Target, a bacterial cobalamin adenosyltransferase: MVMNMDTAKKIIKAAIRHAQENDTLCSVAIVDERGFLVALHRMDRAPIPTVDIARDKAWTAATFRMPSSDIGKFGDPATPGFGFNTQNWNDRLTTIPGGLPIKDGDDIIGGIGVSGGMPEEDVAVCEAALADVTDLC

Starting antibody Fv: VH: EVQLVQSGAEVKKPGESLKISCKGSGYDDDDVMIGWVRQMPGKGLEWMGIIEIDDSDTRYSPSFQGQVTISADKSITTAYLQWSSLKASDTAMYYCARDRDKGIFTYAYWGQGTLVTVSS VL: DIVMTQTPLSSPVTLGQPASISCRSSQSLKLRGLGNRFSWLQQRPGQPPRLLIYKEFDRASGVPDRFSGSGAGTDFTLKISRVEAEDVGVYYCMQYLKYPYTFGGGTKVEIK

Co-folded model of the target and the binder:
């Protein structure tokens, strides 16, 4: 399938419910497989930077086809490819955990990004949201 | 204060249709999910399914898929449970429930129950 | 489907004495980074179920502190430190990790 607004809304609703269960204020972003923003939801009183951070996490995960945190390995001087994750070449690239690709079978149809909790919580919200929307994990 | 008010008890014959309701009130937000739970006489709780009031997105337990219809009317914040042809084995207490305010799926609020009796 | 198994089926208890109810799930109910998706419900005779304990053993509003939950992953325990007459009823565990949500078979607490 391809990403559309109806699917993005379902994923966002599921993510917001999981964040609310843990009393976490966050922003959730959904992008398509090209990294274009489809939908974004900022919970009331979520910290303002979470909007941009969530979008950047979603973009990173969709365009690099991996969790946003996986790009973080290129910040280690000992890793082959060191420096790939620097912000100098792209404003939207982020290594912060909390971005995951959205899959339909073997196909990546987009990305999700969550920002507002601890990094582990943001990842867990992404995972839980995708699991709740059948066919997308 | 969240409240769930269900429609009154029903006495029906096998083969008849039935639609019971669960009306919610006292919510701060639009994002409401209502679950339906069956309790047969003298038995435990069985999860039947859940519906998102907003867009009618619905999930059924495999045991109830095709046996009942769960629906909603967003304009009056009401969920419905519906049978096209009742059986004697549908005799049970039916509860609706929803999550705690600003939470997920914990079923903090329960309706009073609707007793459905199906007998010849 | 996640199977929830409760023990004992019946727990007759002398007033003022403790009660302990166990629930075991067929798979871990812990969502890493978010905690357990597990709850305890109480159903008094003739009443709808009532939420007692949820997720990381938080007591629901209005639940007395004699009720406590514990456990991890697959094994959960509800304890009543001193059973009172109003505690008579059936107690259910429930998982809300994955659809379909499932309940344990229930544990009847009664005064002997």
């Amino acid at each position: 399938m391809v990403m559309n607004m109806d699917t993005a809304k379902k994923i966002i609703k599921a993510a917001i419910r999981h964040a609310q269960e843990n009393d976490t204020l966050c922003s959730v972003a959904i992008v398509d497989e090209r990294g274009f923003l489809v939908a974004l939801h900022r919970m009331d009183r979520a910290p303002i930077p979470t909007v941009d951070i969530a979008r950047d996490k979603a973009w990173t995960a969709a365009t690099f086809r991996m969790p946003s945190s996986d790009i973080g390995k290129f910040g280690d001087p000992a890793t082959p490819g060191f420096g790939f994750n620097t912000q100098n070449w792209n404003d939207r690239l982020t290594t912060i955990p909390g971005g995951l690709p959205i899959k339909d079978g073997d196909d990546i149809i987009g990305g999700i990004g969550v920002s507002g909790g601890m990094p582990e919580e943001d990842v867990a919200v992404c995972e839980a949201a995708l699991a709740d929307v059948t066919d997308l994990c | 204060e969240v409240q769930l008010v269900q429609s009154g008890a029903e006495v029906k014959k096998p083969g008849e249709s039935l639609k019971i309701s669960c009306k919610g009130s006292g919510y701060d937000d639009d994002d409401v999910m209502i679950g339906w739970v069956r309790q047969m006489p003298g038995k435990g709780l069985e999860w039947m399914g859940i519906i998102e009031i907003d867009d009618s997105d619905t999930r059924y337990s495999p045991s109830f898929q095709g046996q009942v219809t769960i629906s909603a009317d967003k304009s009056i914040t009401t969920a419905y449970l519906q049978w096209s042809s009742l059986k004697a084995s549908d005799t049970a207490m039916y509860y609706c429930a929803r999550d705690r305010d600003k939470g997920i799926f914990t079923y903090a609020y329960w309706g009073q129950g609707t007793l459905v009796t199906v007998s010849s | 489907d996640i199977v929830m198994t409760q023990t004992p089926l019946s727990s007759p208890v002398t007033l003022g004495q403790p009660a302990s109810i166990s629930c075991r799930s067929s798979q871990s109910l812990k969502l890493r980074g978010l905690g357990n998706r597990f709850s305890w419900l109480q159903q008094r005779p003739g009443q709808p179920p009532r939420l007692l304990i949820y997720k990381e053993f938080d007591r629901a509003s209005g639940v007395p502190d004699r009720f406590s939950g514990s456990g991890a992953g697959t094994d959960f325990t509800l304890k009543i430190s001193r059973v009172e007459a109003e505690d008579v009823g059936v107690y259910y565990c429930m998982q809300y990790l994955k659809y379909p949500y499932t309940f344990g078979g229930g544990t009847k607490v009664e005064i002997k």

The site lies on target helices, with Lys10, Lys13, Arg17, His18, Gln20, Glu21 and Asn22 in one stretch and Val123, Ala124, Val125, Glu127, Ala128, Asp132 and Val133 in another. Binder residues carry H: (heavy) or L: (light) and are numbered sequentially along each chain; target residues have no prefix. Every structure and outcome here comes from comparing computed models, and none is measured.

Problem. H:Asp31 forms a salt bridge with Arg17. L:Leu34 rests against Asn22, Ala124 and Val125, its backbone hydrogen-bonding to Asn22. Does H:D31Y + L:L34I help or hurt?

Solution. It is predicted to hurt. The candidate has no reliable pose, so contacts cannot tell us which replacement is responsible.

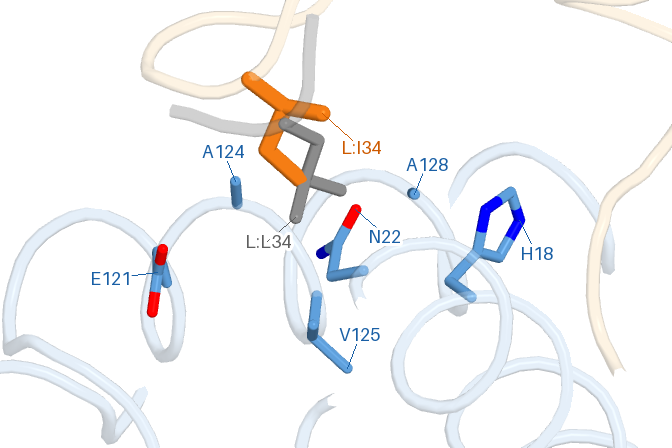
L:L34I near Asn22, Ala124 and Val125, with the old side chain gray, the new one orange and target residues blue. The close-ups each come from a single predicted structure, whose polar contacts are dashed; only those that persist from model to model count as bonds in the text.

Problem. L:Leu31 lies against Ala128, and L:Arg32 pairs with Glu127. Does L:L31V + L:R32T leave affinity intact?

Solution. No, predicted affinity drops. The new contacts are uncertain, though the shorter side chains may fall short of their partners.

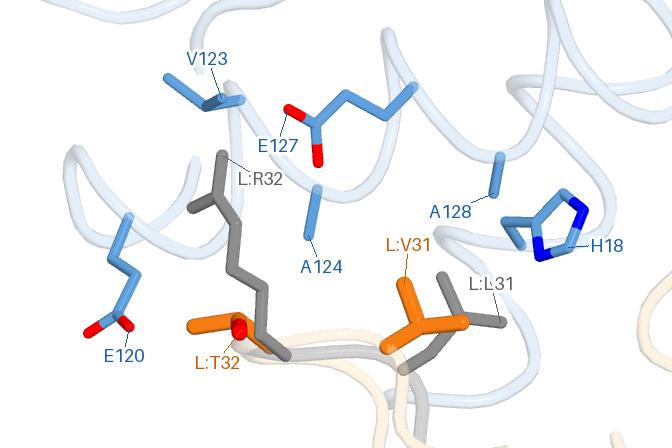
L:L31V + L:R32T beside Glu127 and Ala128.

Problem. L:Leu31 touches Ala128, while L:Arg37 leans on Glu21. Is L:L31T + L:R37Y a gain-of-affinity change?

Solution. No, it reduces modelled affinity. No dependable structure emerges; losing either a hydrophobic contact or a positive charge near Glu21 could matter.

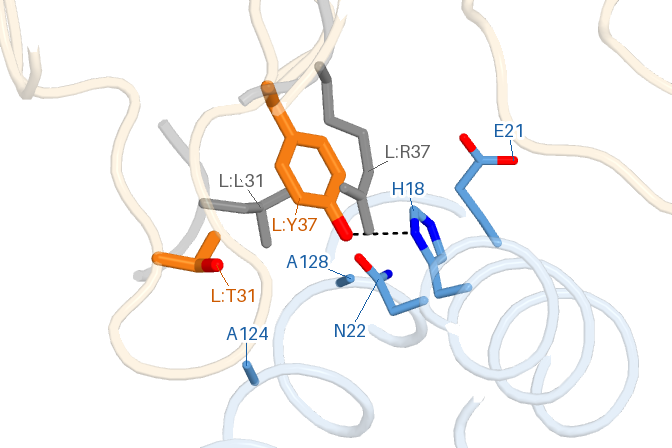
L:L31T + L:R37Y with Ala128 and Glu21.

Problem. H:Asp54 makes a salt bridge with Lys13, and L:Arg37 meets Glu21. How would you rate H:D54Y + L:R37N?

Solution. Most likely harmful to predicted binding. The pose is unresolved, but each replacement removes a charge that complements the target.

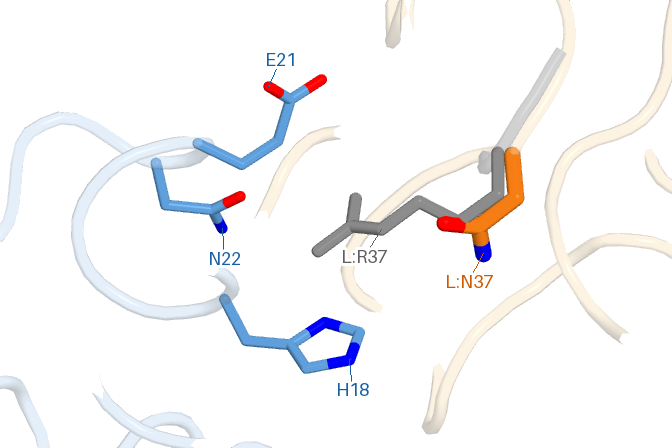
L:R37N laid onto the earlier design's pose, near His18, Glu21 and Asn22.

Problem. H:Phe105 packs against Arg17, with H:Asp54 at Lys13 and L:Arg37 at Glu21. Following H:D54T + H:F105D + L:R37Y, how does the candidate compare with the best design so far?

Solution. It is expected to bind worse. An aspartate near Arg17 sounds attractive, but without a trustworthy pose or a separate test, its contribution is unknown.

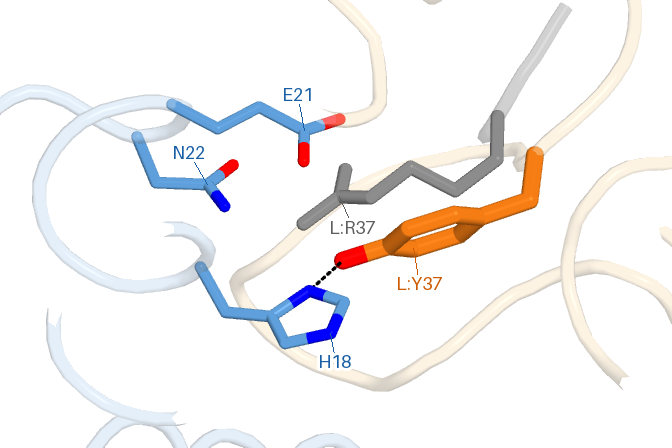
L:R37Y near His18, Glu21 and Asn22.

Problem. L:Tyr99 only grazes Asp132. Does L:Y99R make a better binder?

Solution. No, it is predicted to be about the same, so the starting design stays. L:Arg99 hydrogen-bonds to the backbone of Asp132, while H:Asp55 loses its salt bridge with Lys13. Gain and loss may cancel.

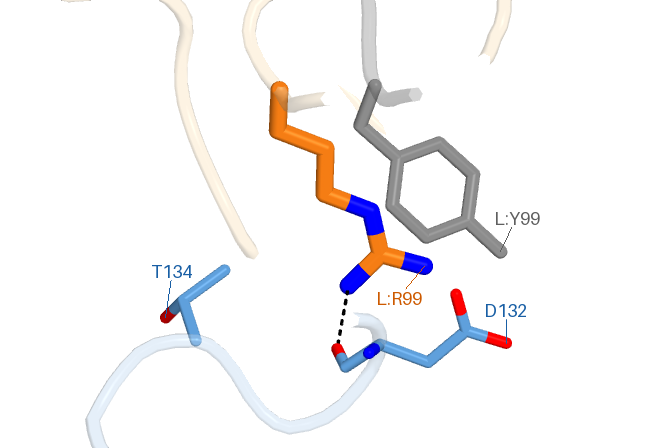
L:Y99R beside Asp132 and Thr134.

Problem. L:Tyr96 hydrogen-bonds to Glu21. Does L:Y96F help or hurt?

Solution. It hurts computed binding and leaves the pose uncertain. Phenylalanine keeps the ring but lacks the hydroxyl, suggesting that the hydrogen bond matters in this design.

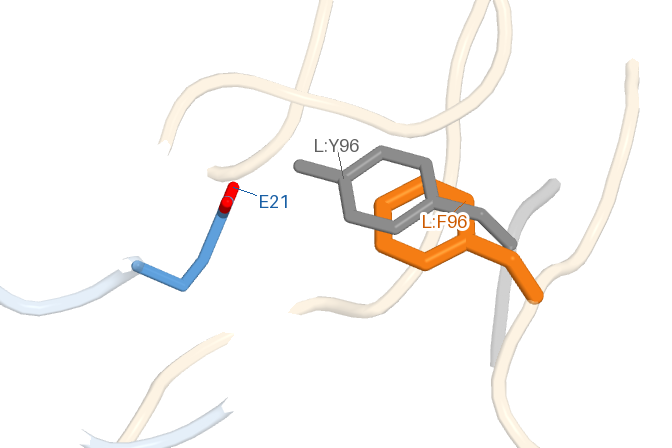
L:Y96F next to Glu21.

Problem. H:Glu52 forms a salt bridge with Arg17, as L:Arg32 does with Glu127. Does H:E52D + L:R32N leave affinity intact?

Solution. No, predicted affinity actually increases, and both replacements carry forward. H:Asp52 pairs with Lys13, while L:Asn32 merely brushes Glu120 and Ala124. The shorter acid may suit the basic patch better, although neither replacement is tested alone.

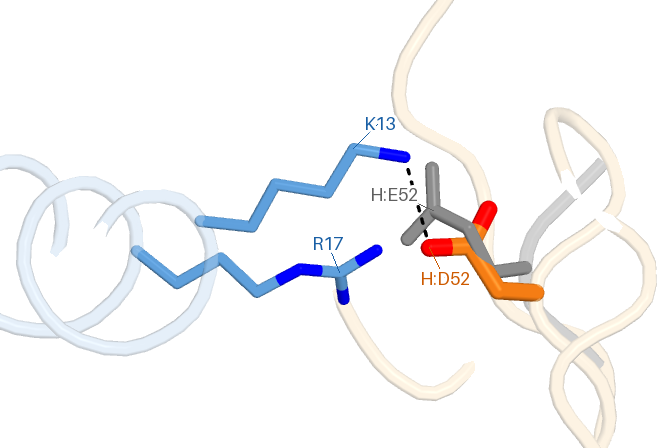
H:E52D with Lys13 and Arg17.

Problem. H:Asp31 pairs with Arg17, and the framework residue L:Tyr54 hardly reaches Glu21. Is H:D31S + L:Y54F a gain-of-affinity change?

Solution. No, modelled affinity is essentially unchanged, and neither is kept. H:Ser31 hydrogen-bonds to Arg17, L:Phe54 makes no lasting contact, and H:Arg59 settles against Thr134. The hydrogen bond may stand in for the salt bridge.

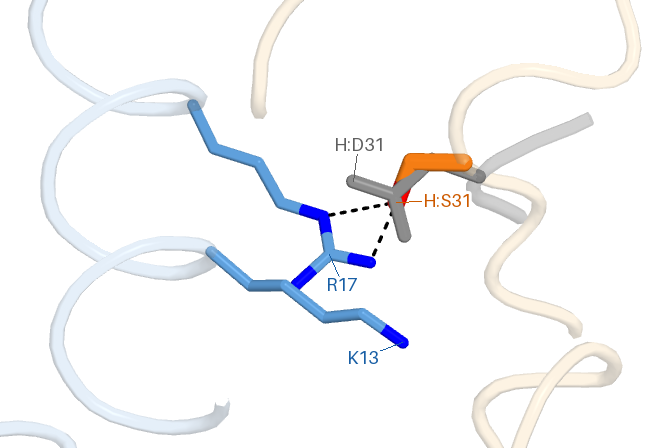
H:D31S near Lys13 and Arg17.

Problem. H:Asp31 still pairs with Arg17, while L:Tyr96 now only skims Glu21. How would you rate H:D31R + L:Y96N?

Solution. Very harmful, the prediction says. No reliable pose emerges. Repulsion between H:Arg31 and Arg17 is plausible, but losing the tyrosine may also contribute.

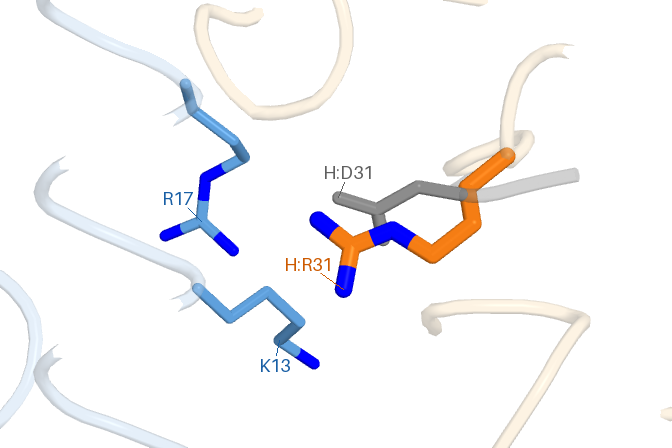
H:D31R near Lys13 and Arg17.

Problem. H:Met33 lies against Arg17. Following H:M33E, how does the candidate compare with the best design so far?

Solution. It is predicted to bind far worse, despite offering Arg17 an opposite charge. There is no firm structure to explain this; perhaps another acid is unwelcome among the heavy chain's many aspartates.

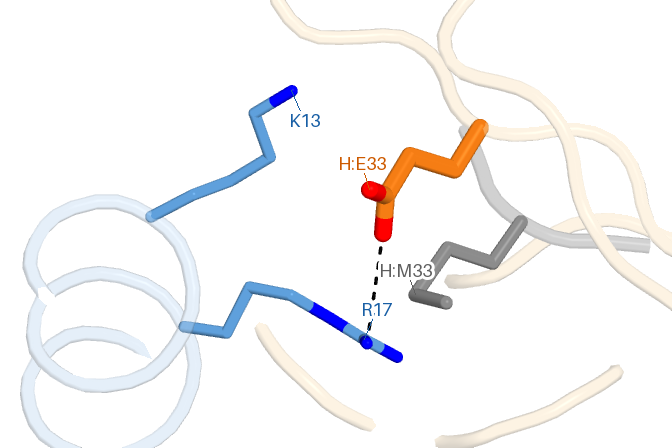
H:M33E with Lys13 and Arg17.

Problem. Take the same contact between H:Met33 and Arg17. Does H:M33W make a better binder?

Solution. No, a worse one by prediction. Its placement is uncertain, but a bulky, rigid ring may fit poorly where a flexible chain lies comfortably.

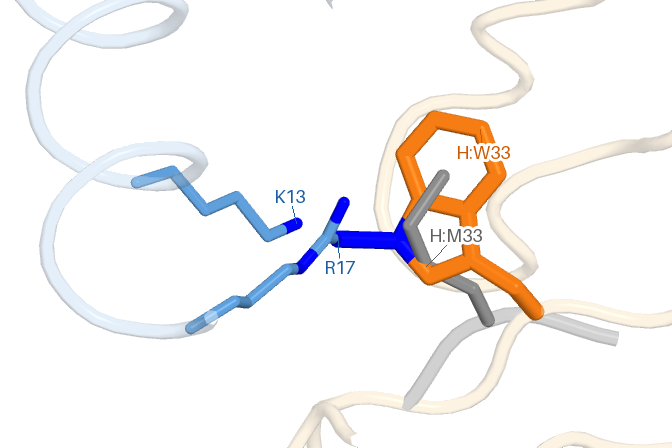
H:M33W with Lys13 and Arg17.

Problem. L:Leu34 sits against Asn22, Ala124 and Val125. Does L:L34F help or hurt?

Solution. It helps predicted binding and is kept. L:Phe34 retains those neighbours and adds His18 and Glu121, while L:Arg37 gains a salt bridge with Glu21. The broader ring probably fills the surface between the helices more fully.

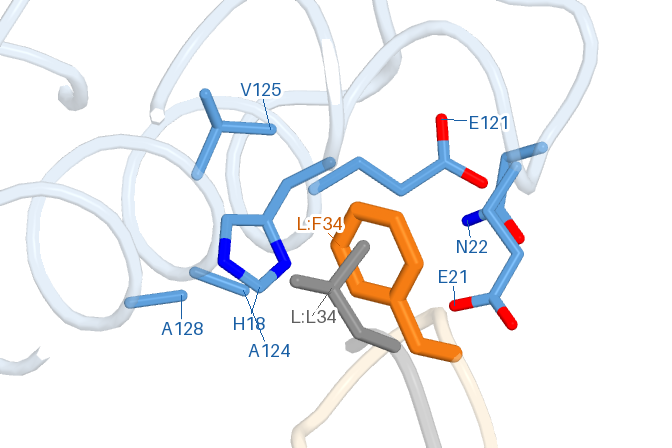
L:L34F among His18, Asn22, Glu121, Ala124 and Val125.

Problem. H:Met33 rests on Arg17, L:Asn32 brushes Glu120, Glu121 and Ala124, and L:Tyr99 now packs against Asp132. Does H:M33R + L:N32R + L:Y99R leave affinity intact?

Solution. No, computed affinity actually rises sharply, and all three carry forward. H:Arg33 still lies against Arg17, despite their like charges, and forms a salt bridge with Asp132. L:Arg99 also pairs with Asp132 and hydrogen-bonds to its backbone. L:Arg32 restores the bridge to Glu127, and L:Phe34 gains contact with Glu21 and Ala128.

Matching the acidic patch probably explains the gain, but no single replacement can claim it. Recall that L:Y99R alone makes little difference in the starting design.

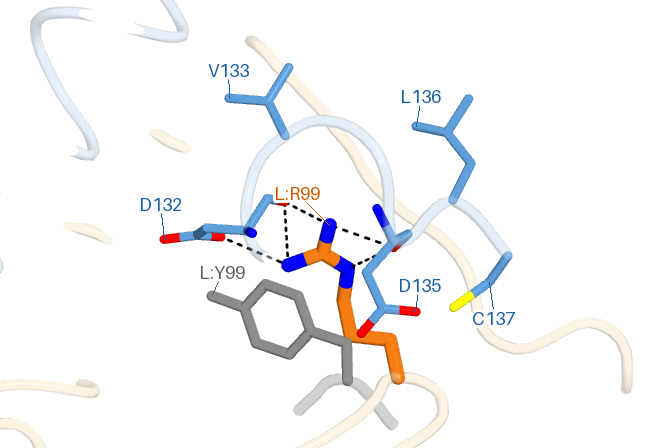
L:Y99R near Asp132, Val133 and Asp135.

Problem. H:Arg100 hydrogen-bonds to Gln20 and packs against Arg17, bringing positive charges close together. Is H:R100G a gain-of-affinity replacement?

Solution. No, it reduces predicted affinity. H:Gly100 has no stable contact, and Glu21 loses its packing with H:Ile104 and its hydrogen bond to the H:Phe105 backbone. New contacts from L:Arg37 to His18 and L:Lys55 to Glu21 apparently cannot compensate. The arginine's contacts seem to outweigh any repulsion, and glycine may also loosen the loop.

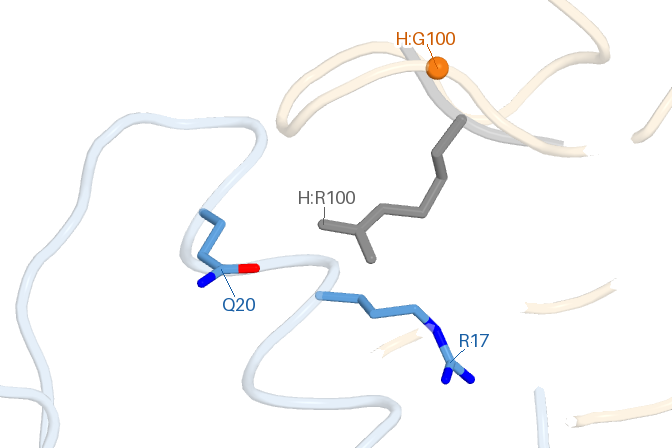
H:R100G beside Arg17 and Gln20.

Problem. H:Arg33 and H:Arg100 both lie against Arg17, and they reach Asp132 and Gln20 respectively. How would you rate H:R33Q + H:R100P?

Solution. Very harmful to modelled binding. H:Gln33 scarcely meets Arg17, and H:Pro100 holds no contact. The H:Asp52 bridge to Arg17 and the H:Phe105 backbone bond to Glu21 also disappear. H:Asp31 gains contacts with Lys13 and Arg17, and H:Arg59 leaves Lys10 for a bridge with Asp135, but this seems too little. Lost pairing with Asp132 and a loop constrained by proline may both contribute.

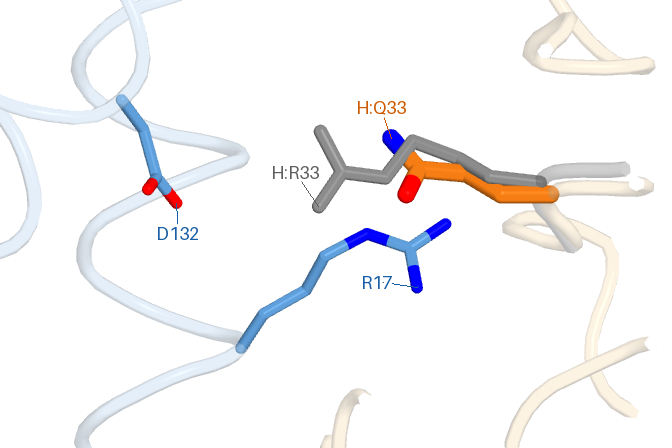
H:R33Q with Arg17 and Asp132.

The best design overall carries H:M33R + H:E52D + L:L34F + L:Y99R. Its interface is confidently modelled, and it is predicted to bind far better than the start.

Final sequence: VH: EVQLVQSGAEVKKPGESLKISCKGSGYDDDDVRIGWVRQMPGKGLEWMGIIDIDDSDTRYSPSFQGQVTISADKSITTAYLQWSSLKASDTAMYYCARDRDKGIFTYAYWGQGTLVTVSS VL: DIVMTQTPLSSPVTLGQPASISCRSSQSLKLRGFGNRFSWLQQRPGQPPRLLIYKEFDRASGVPDRFSGSGAGTDFTLKISRVEAEDVGVYYCMQYLKRPYTFGGGTKVEIK

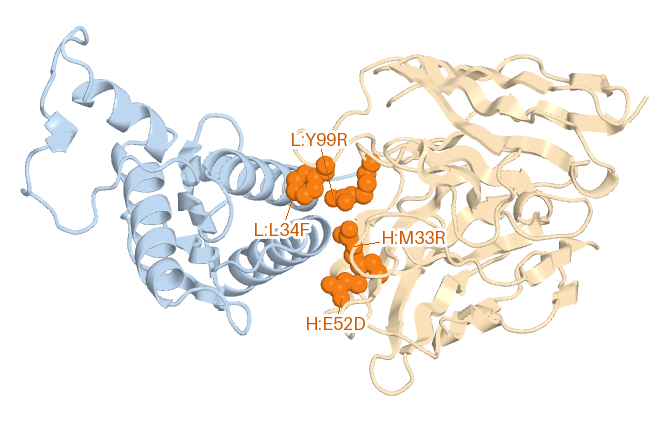
The whole final complex, target pale blue and binder pale orange, with side chains that differ from the start as orange spheres.

What, then, does this target want? The predictions favor acids facing its basic stretch: H:Asp31 at Arg17, H:Asp52 between Arg17 and Lys13, H:Asp54 and H:Asp55 at Lys13, and H:Asp57 at Lys10. They favor long, positive side chains facing its acids: H:Arg33 and L:Arg99 at Asp132, L:Arg32 at Glu127, and L:Arg37 and L:Lys55 at Glu21. Aromatic rings supply packing, with L:Phe34 spanning His18, Asn22, Ala124 and Val125, and H:Phe105 against Arg17, His18 and Glu21. H:Arg100 reaches Gln20 and may steady its loop.

The predictions disfavor glutamate or tryptophan at H:33, glycine at H:100 and, at least in the starting design, removing the hydroxyl of L:Tyr96. Candidates replacing L:Leu31, L:Arg37 or H:Asp54 also fare worse, though always alongside other replacements. Avoid judging a charge by its nearest neighbour alone: beside Arg17, the favored design keeps arginines that pack against it and find a polar partner elsewhere.